Interviewer: The target is an Arthrobacter protein of the flavin reductase family, with this sequence: MSPHSALPAIDAQGLMEAFAGWGSAATVVTVNGADGMPCGVGASAAGPVSQDPPLIHVTLWRSPAARRVLGNSTFAVNVLSQVQAEGARRIARGSASGLVWRNDGGVPVLSGNTATIVCAPWNVYDGGDHVLLVGEVLKYNLGAARPLVLGYGLQSGTDEGGLQPMPVLWSWGRSGL

The starting antibody Fv is: VH: QVQLVQSGAEVKKPGSSVKVSCKASGGSLSNHLLSWVRQAPGQGLEWMGWIAFTSGRANYAQKFQGRVIITADESSNTAYMELNSLKSEDTAVYYCAKKGYYQDSSGNYYYTDAFDIWGQGTMVTVSS VL: DIVLTQTPLSLPVSLGDQASISCRSSQSLLDYDGETYLHWYLQKPGQSPKLLIYKASNRASGVPDRFSGSGSGTDFTLKISRVEAEDLGVYFCSQSYNVLKATFGAGTKLELK

Backbone model:
């Protein structure tokens, strides 16, 4: 609920259920950290924005990890593949263990991606508890493996103890890598 | 550590343009956004925009959109700010600045989101 | 845009005094990550600004512990427990809640009586 809204509150549980059937490619944004160590954050959503200029977006939870990404002049958008499924499960649990890093012209990227898209920041828009980062595509490459698709909705483990279901993509950008 | 060194003071007439440089030494800006901030005499600070050093892509504060051009030359580790159609109210000290990280006693880095390194400033005077 | 209002605009002190400077934001600077994106700078005469406090209460490297920042939400305070001559100058608050942007308060001049 917005603290300043005069309108009736939207049922957040009901809204998340509306997205239960949606899927999106698992996406991780990666940058160089202050000490040259690679770091990153999972995106809640990503997709194309424009062909001319070539723009994409990523939607990032407002977090310290996201602010590290936003403070860089170059970032990589790693569209994960099915061969990275165990890595994605660890990222969803807040762990960077098992990730395989590579360097792409001075930009850290993950190994095994369906696609790697290297961007400069174009603009950042307020998205409530998220930000919408628009990137200008500088270069890209494609891998052979098929994309790993994650959902926003239901996961069988979300019913333990009667806890509210939690979308995989909604939660996975809370911790940095 | 990185130092930002700016070009010297300039005196300009109304309607003309000014181009201020900001050169980094002691480190590379290749992975950083560089901002420009100005300060009119006796006044506060006003953010003008930033540039992504490796791409040369700039983003501007709405007030300056259309009048300011921020560029970068990665090979010389230098950024430039050009302000066109100068008016007397553009008389100010112009700074370049970057955001930084804090390293704690355990060696962990934290992005401060604050400007921790500033150039020495460039006075631009616009007068008839 | 987020407006920062500093008070007082001028603060005369004697060396050894405690000083207190206020900054009020037109909206909350507490972000969804639990951090508060309000910073303090000192600008000495003829010099560029230097970072003192980031994220409301964290002292930057090399800043003496006589400086402390406090507040959350919309109301912030910078305190100097015992003013020294090197502390004289203009203090600015700044916000970075608007990601990749900044606005600044008008400044508070700390000067000798």
């Amino acid at each position: 609920m917005s603290p300043h809204s005069a309108l009736p509150a939207i049922d957040a549980q009901g809204l998340m259920e509306a997205f239960a059937g949606w899927g999106s490619a698992a996406t991780v944004v990666t940058v160089n950290g202050a000490d040259g160590m690679p770091c990153g954050v999972g995106a809640s959503a990503a997709g194309p924005v424009s062909q001319d200029p070539p723009l994409i977006h990523v939607t990032l939870w407002r977090s310290p990890a996201a602010r590290r990404v936003l403070g860089n002049s170059t970032f990589a958008v790693n569209v994960l593949s099915q061969v990275q499924a165990e890595g994605a499960r660890r990222i969803a649990r807040g762990s960077a263990s098992g990730l395989v890093w590579r360097n792409d012209g001075g930009v850290p990227v993950l190994s095994g991606n369906t696609a790697t898209i290297v961007c400069a920041p174009w603009n950042v828009y307020d998205g409530g508890d998220h930000v919408l980062l628009v990137g200008e595509v500088l270069k890209y490459n494609l891998g052979a493996a098929r994309p790993l698709v994650l959902g926003y909705g239901l996961q069988s483990g979300t019913d333990e103890g009667g806890l509210q279901p939690m979308p995989v993509l909604w939660s996975w950008g809370r911790s940095g890598l | 550590q990185v130092q930002l060194v700016q070009s010297g003071a300039e005196v300009k007439k109304p309607g003309s343009s000014v181009k201020v440089s900001c050169k980094a030494s002691g480190g590379s800006l290749s992975n950083h956004l560089l901002s420009w901030v100005r300060q009119a005499p006796g006044q506060g600070l006003e953010w003008m925009g930033w540039i992504a050093f490796t791409s040369g892509r700039a983003n501007y504060a709405q007030k300056f959109q259309g009048r300011v051009i921020i560029t970068a030359d990665e090979s010389s580790n230098t950024a430039y700010m050009e302000l066109n159609s100068l008016k007397s109210e553009d008389t100010a000290v112009y700074y370049c600045a970057k955001k930084g990280y804090y390293q704690d006693s355990s060696g962990n880095y934290y992005y401060t989101d604050a400007f921790d390194i500033w150039g020495q400033g460039t006075m631009v005077t616009v007068s008839s | 845009d987020i407006v920062l209002t500093q008070t007082p605009l001028s603060l005369p002190v004697s060396l050894g005094d405690q000083a207190s400077i206020s900054c009020r934001s037109s909206q909350s600077l507490l972000d969804y990550d639990g951090e508060t994106y309000l910073h303090w700078y000192l600008q000495k005469p003829g010099q560029s600004p230097k970072l003192l406090i980031y994220k409301a209460s964290n002292r930057a490297s090399g800043v003496p512990d006589r400086f402390s920042g406090s507040g959350s939400g919309t109301d912030f305070t910078l305190k100097i427990s015992r003013v020294e001559a090197e502390d004289l100058g203009v203090y600015f608050c700044s916000q970075s809640y608007n990601v990749l942007k900044a606005t600044f308060g008008a400044g508070t001049k700390l000067e000798l009586k």

Where does it sit?

Designer: On helical residues around Arg67 and Leu70, a loop carrying Ser73, and a strand through Pro121 and Val124. Binder residues carry VH or VL, numbered sequentially along each chain; unlabelled ones are the target's. All structures and binding effects here are model predictions, untested by any assay. Each mutant is compared with the reference, the best design so far.

Interviewer: What happens with valine in place of VH Thr54, phenylalanine in place of VH Tyr111 and asparagine in place of VL Tyr32?

Designer: The threonine hydrogen-bonds to Ser73 and Thr74, VH Tyr111 lies against Arg67 and Arg68, and VL Tyr32 against Arg62, Gly128 and Asp129. The modelled interaction gets much weaker, with no reliable pose. Losing hydroxyls and an aromatic ring could each contribute.

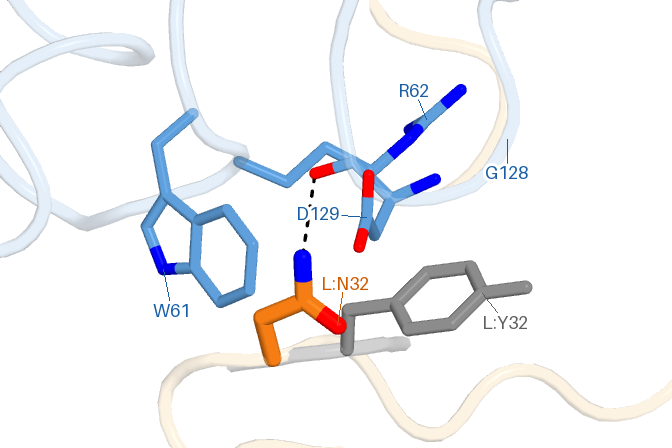
Asparagine in place of VL Tyr32 near Arg62, Gly128 and Asp129, with the old side chain gray, the new orange and target residues blue. Only one of the repeated predictions is pictured each time, with dashes for its possible hydrogen bonds; some don't hold up in repeat predictions, and the text doesn't count them.

Interviewer: And methionine in place of VH His32, phenylalanine in place of both VH Ala52 and VL Leu100, and isoleucine in place of VL Asp33?

Designer: The histidine's backbone bonds to Ser73. The alanine touches Ser73 and Pro121, the leucine Leu70 and Val124, the aspartate Ser63 and Pro64. This mutant's modelled interaction is far weaker, and its placement uncertain. The added rings may crowd occupied spaces.

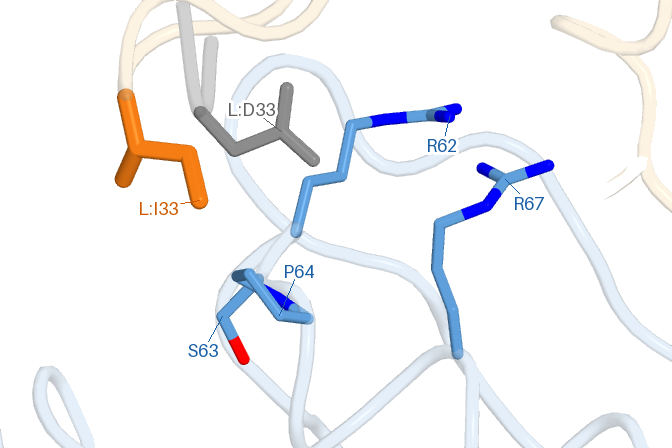
Isoleucine in place of VL Asp33, near Ser63 and Pro64.

Interviewer: What about arginine in place of VH Ser30, valine in place of VH Leu33 and isoleucine in place of VH Ser55?

Designer: VH Ser30 bonds to Ser73 through its backbone, the leucine covers Gly71 through Ser73, and VH Ser55 grazes Ala120 and Leu138. The modelled interaction weakens sharply. No dependable pose emerges, so contacts cannot say why.

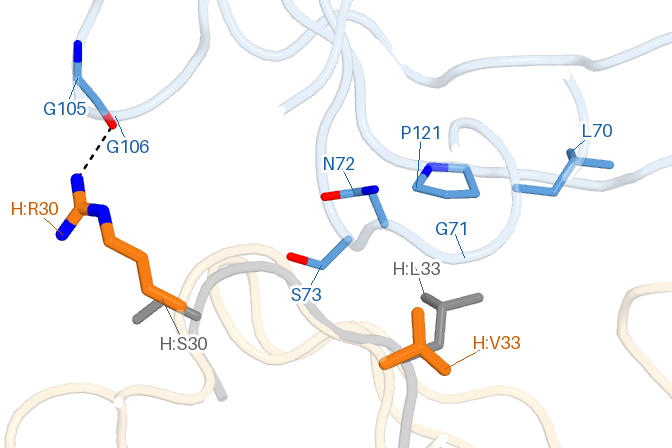
Valine in place of VH Leu33 and arginine in place of VH Ser30, with Gly71, Asn72, Ser73 and Gly105.

Interviewer: Suppose we put phenylalanine in place of both VH Leu33 and VL Val99, and histidine in place of VH Arg57?

Designer: The leucine covers that same stretch, the valine touches Leu70 and Val124, and the arginine rests on Trp122 and pairs with Glu136. The modelled interaction gets much stronger, making this the reference. VH Phe33 reaches Pro121, VH His57 trades the salt bridge for a hydrogen bond to Trp122's backbone, and VL Phe99 spreads across Ala66, Arg67, Leu70 and Val131. The rings probably cover nonpolar surface better, though no edit can be credited separately.

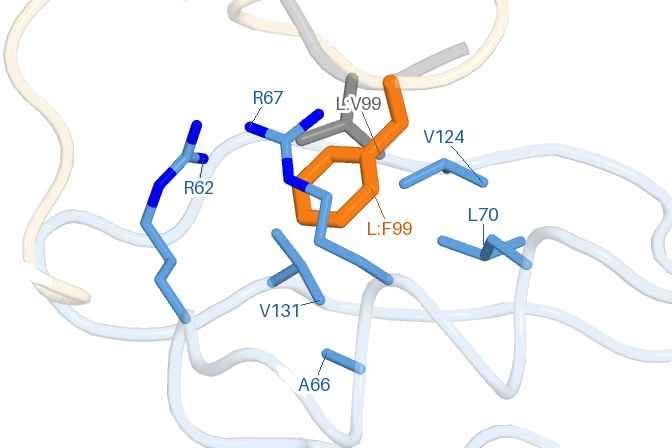
Phenylalanine in place of VL Val99, among Ala66, Arg67, Leu70 and Val131.

Interviewer: How about alanine in place of VH His32, lysine in place of both VH Gln103 and VH Tyr109, and threonine in place of VL Ser96?

Designer: The histidine and serine bond through their backbones to Ser73 and Arg67 respectively. The tyrosine touches Ala34 and Asp35; the glutamine has no lasting contact. The modelled interaction strengthens, and all these edits join the reference. Both backbone bonds survive, VH Lys109 keeps Ala34, and VH Lys103 stays clear. VL Asn98 gains a hydrogen bond to Arg62, which may help, but the cause is unclear.

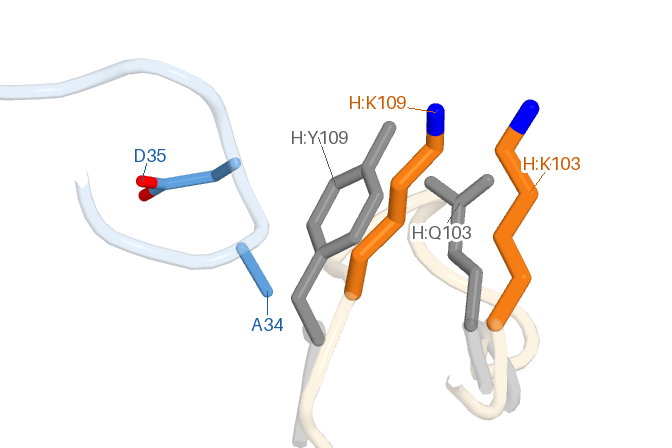
Lysine in place of VH Tyr109 and VH Gln103, with Ala34 and Asp35.

Interviewer: And asparagine in place of VL Thr36?

Designer: That threonine has no stable contact with the target. The modelled interaction is essentially unchanged, so the reference stays. The asparagine makes none either, which probably explains it.

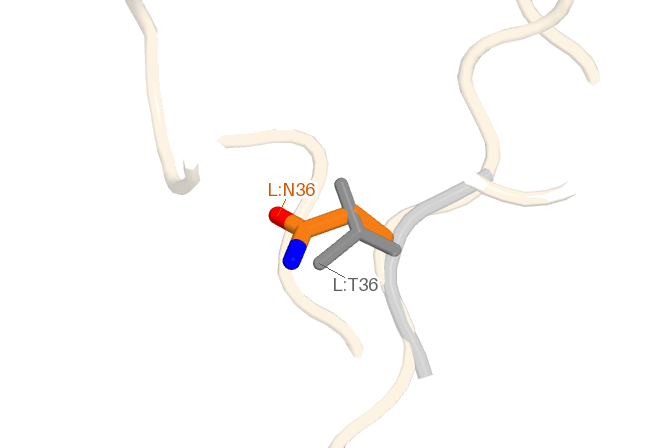
Asparagine in place of VL Thr36, with no target residue close enough to draw.

Interviewer: What comes of glutamine in place of VH Ala32, methionine in place of VH His57, tyrosine in place of VL Asp31 and threonine in place of VL Tyr37?

Designer: The alanine and histidine hydrogen-bond to Ser73 and Trp122 respectively. VL Asp31 forms salt bridges with Arg62 and Arg67, and VL Tyr37 both bonds to and lies against Arg67. The result is a far weaker modelled interaction, without a trustworthy pose. Stripping the arginines of partners is a plausible cause.

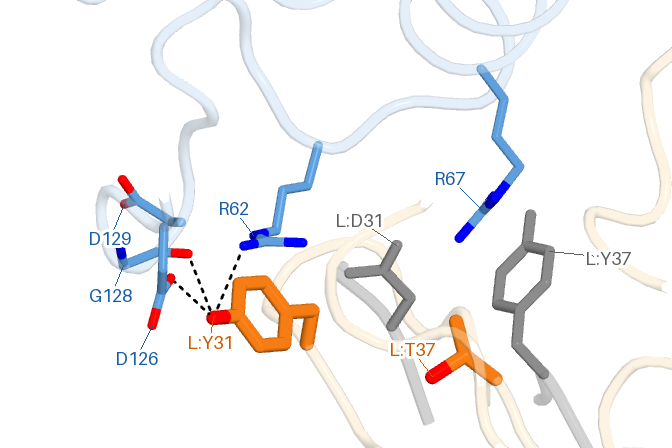
Tyrosine in place of VL Asp31 and threonine in place of VL Tyr37, near Arg62 and Arg67.

Interviewer: What if the only edit is lysine in place of VL Tyr37?

Designer: The tyrosine's partner, again, is Arg67. The modelled interaction gets weaker. Lysine still touches the arginine, but loses the hydrogen bond and brings positive charge beside it, probably causing repulsion.

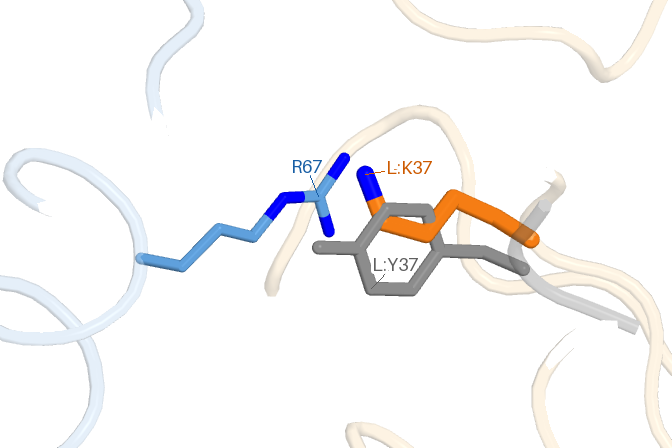
Lysine in place of VL Tyr37, beside Arg67.

Interviewer: Take tyrosine in place of VH Ser30, threonine in place of VH Asp113, arginine in place of VL Asn98 and leucine in place of VL Phe99.

Designer: The serine now has no steady partner. The aspartate pairs with Arg67, the asparagine bonds to Arg62, and the phenylalanine covers the Leu70 patch. Strength drops steeply in the modelled interaction. VH Tyr30 bonds to Gly105's backbone and VL Arg98 pairs with Asp126, but VH Thr113 loses the salt bridge and VL Leu99 misses Arg62 and Ala66. The new bonds apparently cannot compensate.

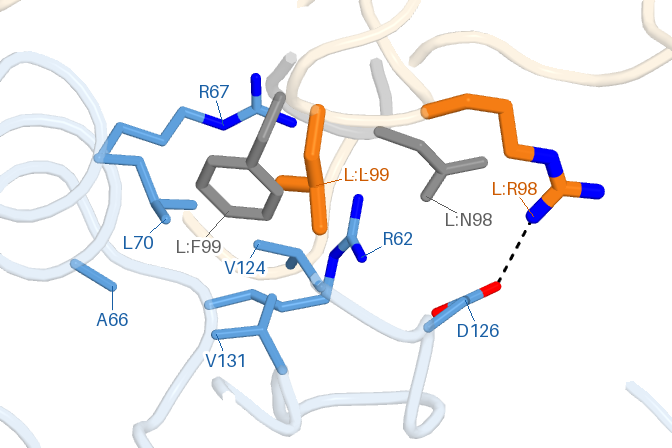
Leucine in place of VL Phe99 and arginine in place of VL Asn98, with Arg62, Leu70 and Asp126.

Interviewer: And asparagine in place of VH Thr112?

Designer: This threonine makes no persistent target contact. The modelled interaction gets stronger, and the mutant becomes the reference. The asparagine makes none itself, but neighbouring VH Tyr111 gains hydrogen bonds to the backbones of Asn32 and Gly33, and VH Tyr101 touches Ala34. The edit may help indirectly by reshaping CDR-H3.

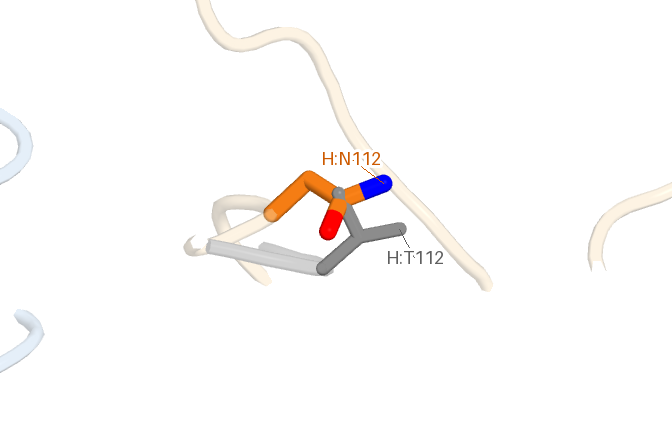
Asparagine in place of VH Thr112, with no target residue within drawing range.

Interviewer: What about threonine in place of VH Asn31, leucine in place of VH Phe53, isoleucine in place of VH Tyr111 and alanine in place of VL Asp31?

Designer: The asparagine hydrogen-bonds along Asn72 through Thr74, and the phenylalanine skims Ser73. The tyrosine bonds to Asn32, Gly33 and Asn72 while touching Ala34, Arg68 and Gly71; the aspartate pairs with Arg62 and Arg67. Together these edits greatly weaken the modelled interaction. VH Ile111 retains only Gly71, and the other replacements make little or no contact. Losing polar anchors on both chains likely explains it.

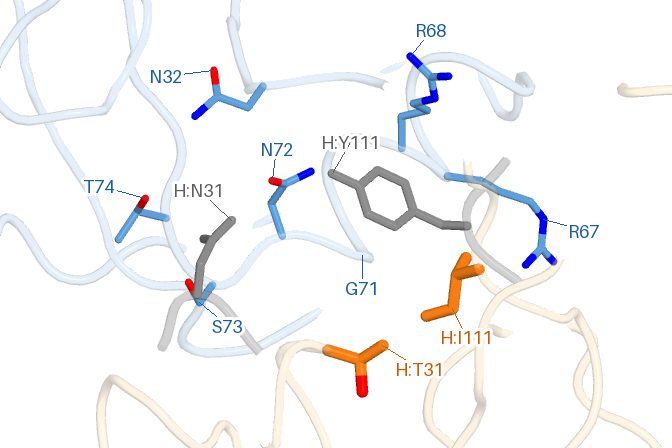
Isoleucine in place of VH Tyr111 and threonine in place of VH Asn31, near Asn32, Arg68, Asn72 and Ser73.

Interviewer: And serine in place of both VH Asn31 and VH Tyr111, tyrosine in place of VH Lys109 and arginine in place of VL Asn98?

Designer: The first two hold the Asn72 region, the lysine touches Ala34, and VL Asn98 bonds to Arg62. A much weaker modelled interaction follows. VH Ser31 keeps only its backbone bond to Ser73, while VH Ser111 and VL Arg98 lose steady contact. VH Tyr109 regains Asp35, seemingly too little to offset that.

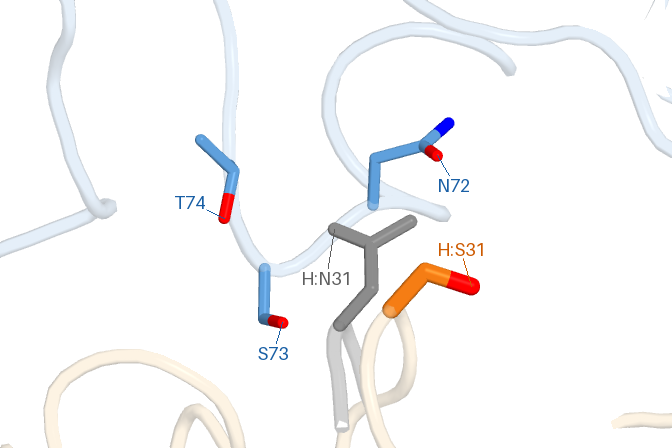
Serine in place of VH Asn31, beside Asn72, Ser73 and Thr74.

Interviewer: How does serine in place of both VH Tyr111 and VH Asp113 fare, with isoleucine in place of VL Tyr97?

Designer: VH Tyr111 spans Asn32 and Asn72, and the aspartate pairs with Arg67. VL Tyr97 rests on Arg62, its backbone bonding to Arg62 and Arg67. Here the modelled interaction weakens. Isoleucine preserves those backbone bonds, but both serines lose steady contact, probably being too short.

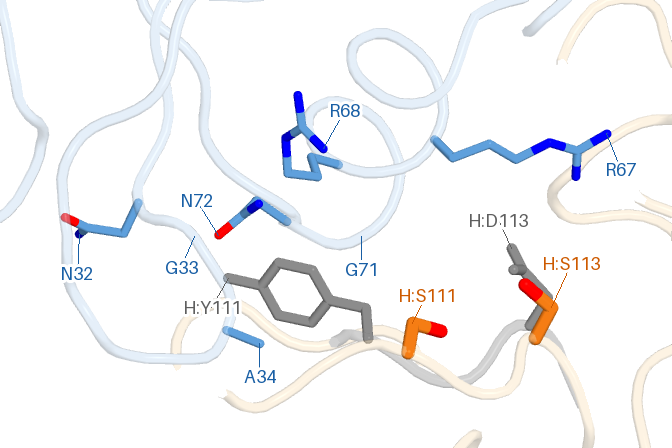
Serine in place of VH Tyr111 and VH Asp113, with Asn32, Arg67, Arg68 and Asn72.

Interviewer: Consider threonine in place of VH Ser55, arginine in place of VH Tyr110 and phenylalanine in place of VL Tyr37.

Designer: The serine brushes Ala120, Glu136 and Leu138, VH Tyr110 brushes Ala34, and VL Tyr37 bonds to Arg67. The modelled interaction comes out far weaker. VH Thr55 settles against Ala120 and Leu138, but neighbouring VH Thr54 loses contacts. VH Arg110 approaches the like-charged Arg68, and VL Phe37 lacks the hydroxyl that bonded to Arg67. Any of these could contribute.

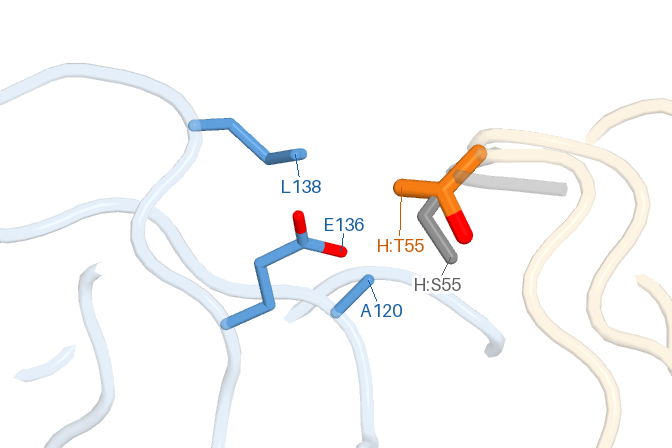
Threonine in place of VH Ser55, near Ala120, Glu136 and Leu138.

Interviewer: What of tyrosine in place of VH Ala32, aspartate in place of VH Phe33, and tryptophan in place of both VH Tyr111 and VL Tyr37?

Designer: The alanine's backbone bonds to Ser73, the phenylalanine covers Asn72, Ser73 and Pro121, and both tyrosines combine packing with hydrogen bonding. They leave the modelled interaction much weaker. The tryptophans pack without those bonds, while VH Tyr32 and VH Asp33 only graze the target. Bulk seems a poor substitute for well-placed hydroxyls, though the edits are inseparable.

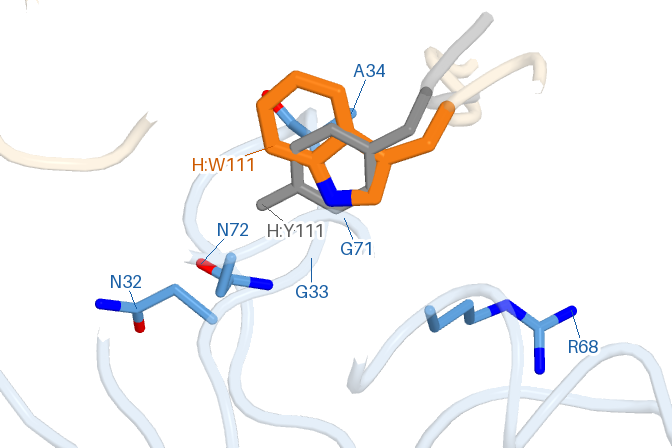
Tryptophan in place of VH Tyr111, among Gly33, Ala34, Arg68 and Gly71.

Interviewer: And glutamate in place of VL Phe99?

Designer: The ring touches Arg62, Ala66, Arg67, Leu70, Val124 and Val131. This edit alone makes the modelled interaction far weaker. Glutamate forms salt bridges with both arginines but abandons Ala66 and the valines. Nonpolar coverage apparently matters more here than charge pairing.

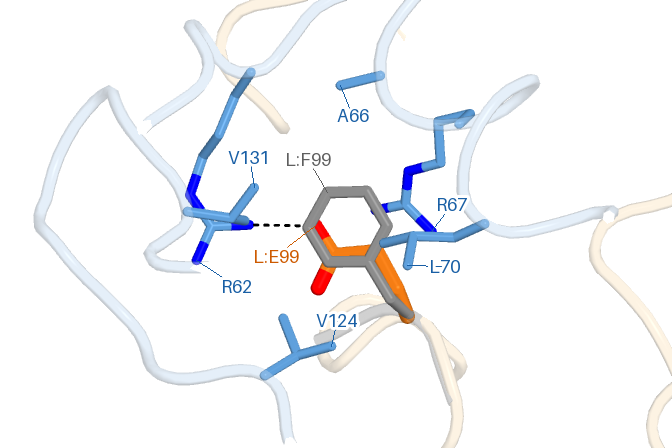
Glutamate in place of VL Phe99, with Arg62, Arg67, Leu70, Val124 and Val131.

Interviewer: What does tyrosine in place of VL Asp33 do?

Designer: The aspartate sits against Ser63 and Pro64. With tyrosine, the modelled interaction is weaker. The ring adds Arg62 and Arg174, bonding to the latter's backbone, but VL Asp31 loses its salt bridges and VL Tyr32 leaves Arg62. The larger residue probably displaces its own loop.

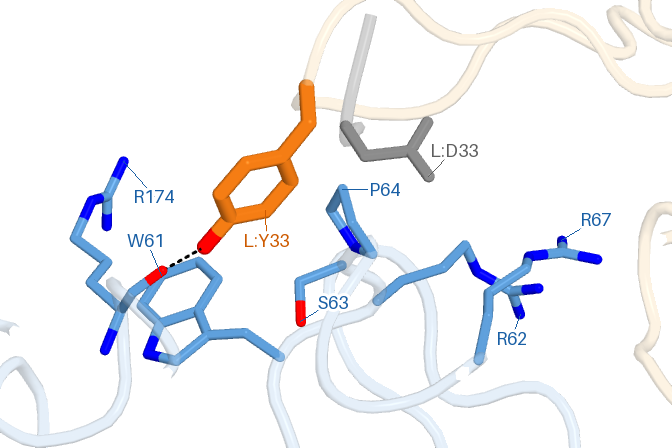
Tyrosine in place of VL Asp33, near Arg62, Ser63, Pro64 and Arg174.

Interviewer: Which design comes out best overall?

Designer: The reference that gained VH Asn112. It also carries VH Ala32, VH Phe33, VH His57, VH Lys103, VH Lys109, VL Thr96 and VL Phe99. Its modelled interaction is much stronger than the starting one, with a confidently predicted interface.

Its sequence is: VH: QVQLVQSGAEVKKPGSSVKVSCKASGGSLSNAFLSWVRQAPGQGLEWMGWIAFTSGHANYAQKFQGRVIITADESSNTAYMELNSLKSEDTAVYYCAKKGYYKDSSGNKYYNDAFDIWGQGTMVTVSS VL: DIVLTQTPLSLPVSLGDQASISCRSSQSLLDYDGETYLHWYLQKPGQSPKLLIYKASNRASGVPDRFSGSGSGTDFTLKISRVEAEDLGVYFCSQTYNFLKATFGAGTKLELK

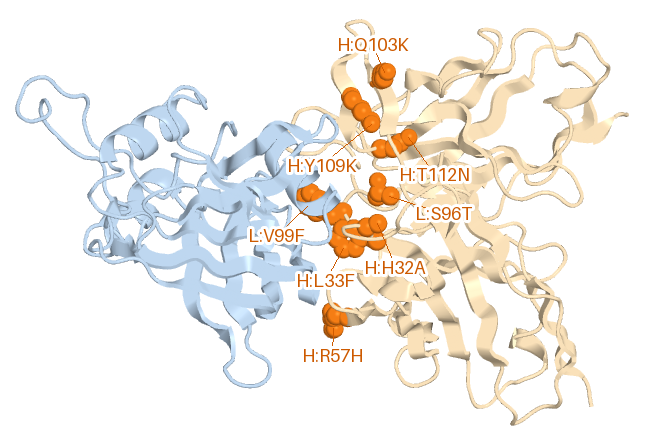
The final complex, target pale blue and binder pale orange, with side chains that differ from the start as orange spheres.

Interviewer: So what does this target want from a binder?

Designer: The predictions favor a large nonpolar side chain at VL 99, covering Leu70, Val124 and Val131. Around Arg62 and Arg67, they favor the acids VL Asp31 and VH Asp113, with VL Tyr37 supplying ring and hydroxyl. They favor hydrogen bonds from VH Asn31, VH Thr54 and VH Tyr111 around Asn72 through Thr74, with VH Phe33 and VH His57 against Pro121 and Trp122. Much of this rests on grouped edits; single edits support VL Phe99, VL Tyr37, VL Asp33 and, away from the contacts, VH Asn112.

They argue against positive charge beside Arg67, an acid on the nonpolar patch, a bulky ring at VL 33, and new contacts gained at the expense of established anchors.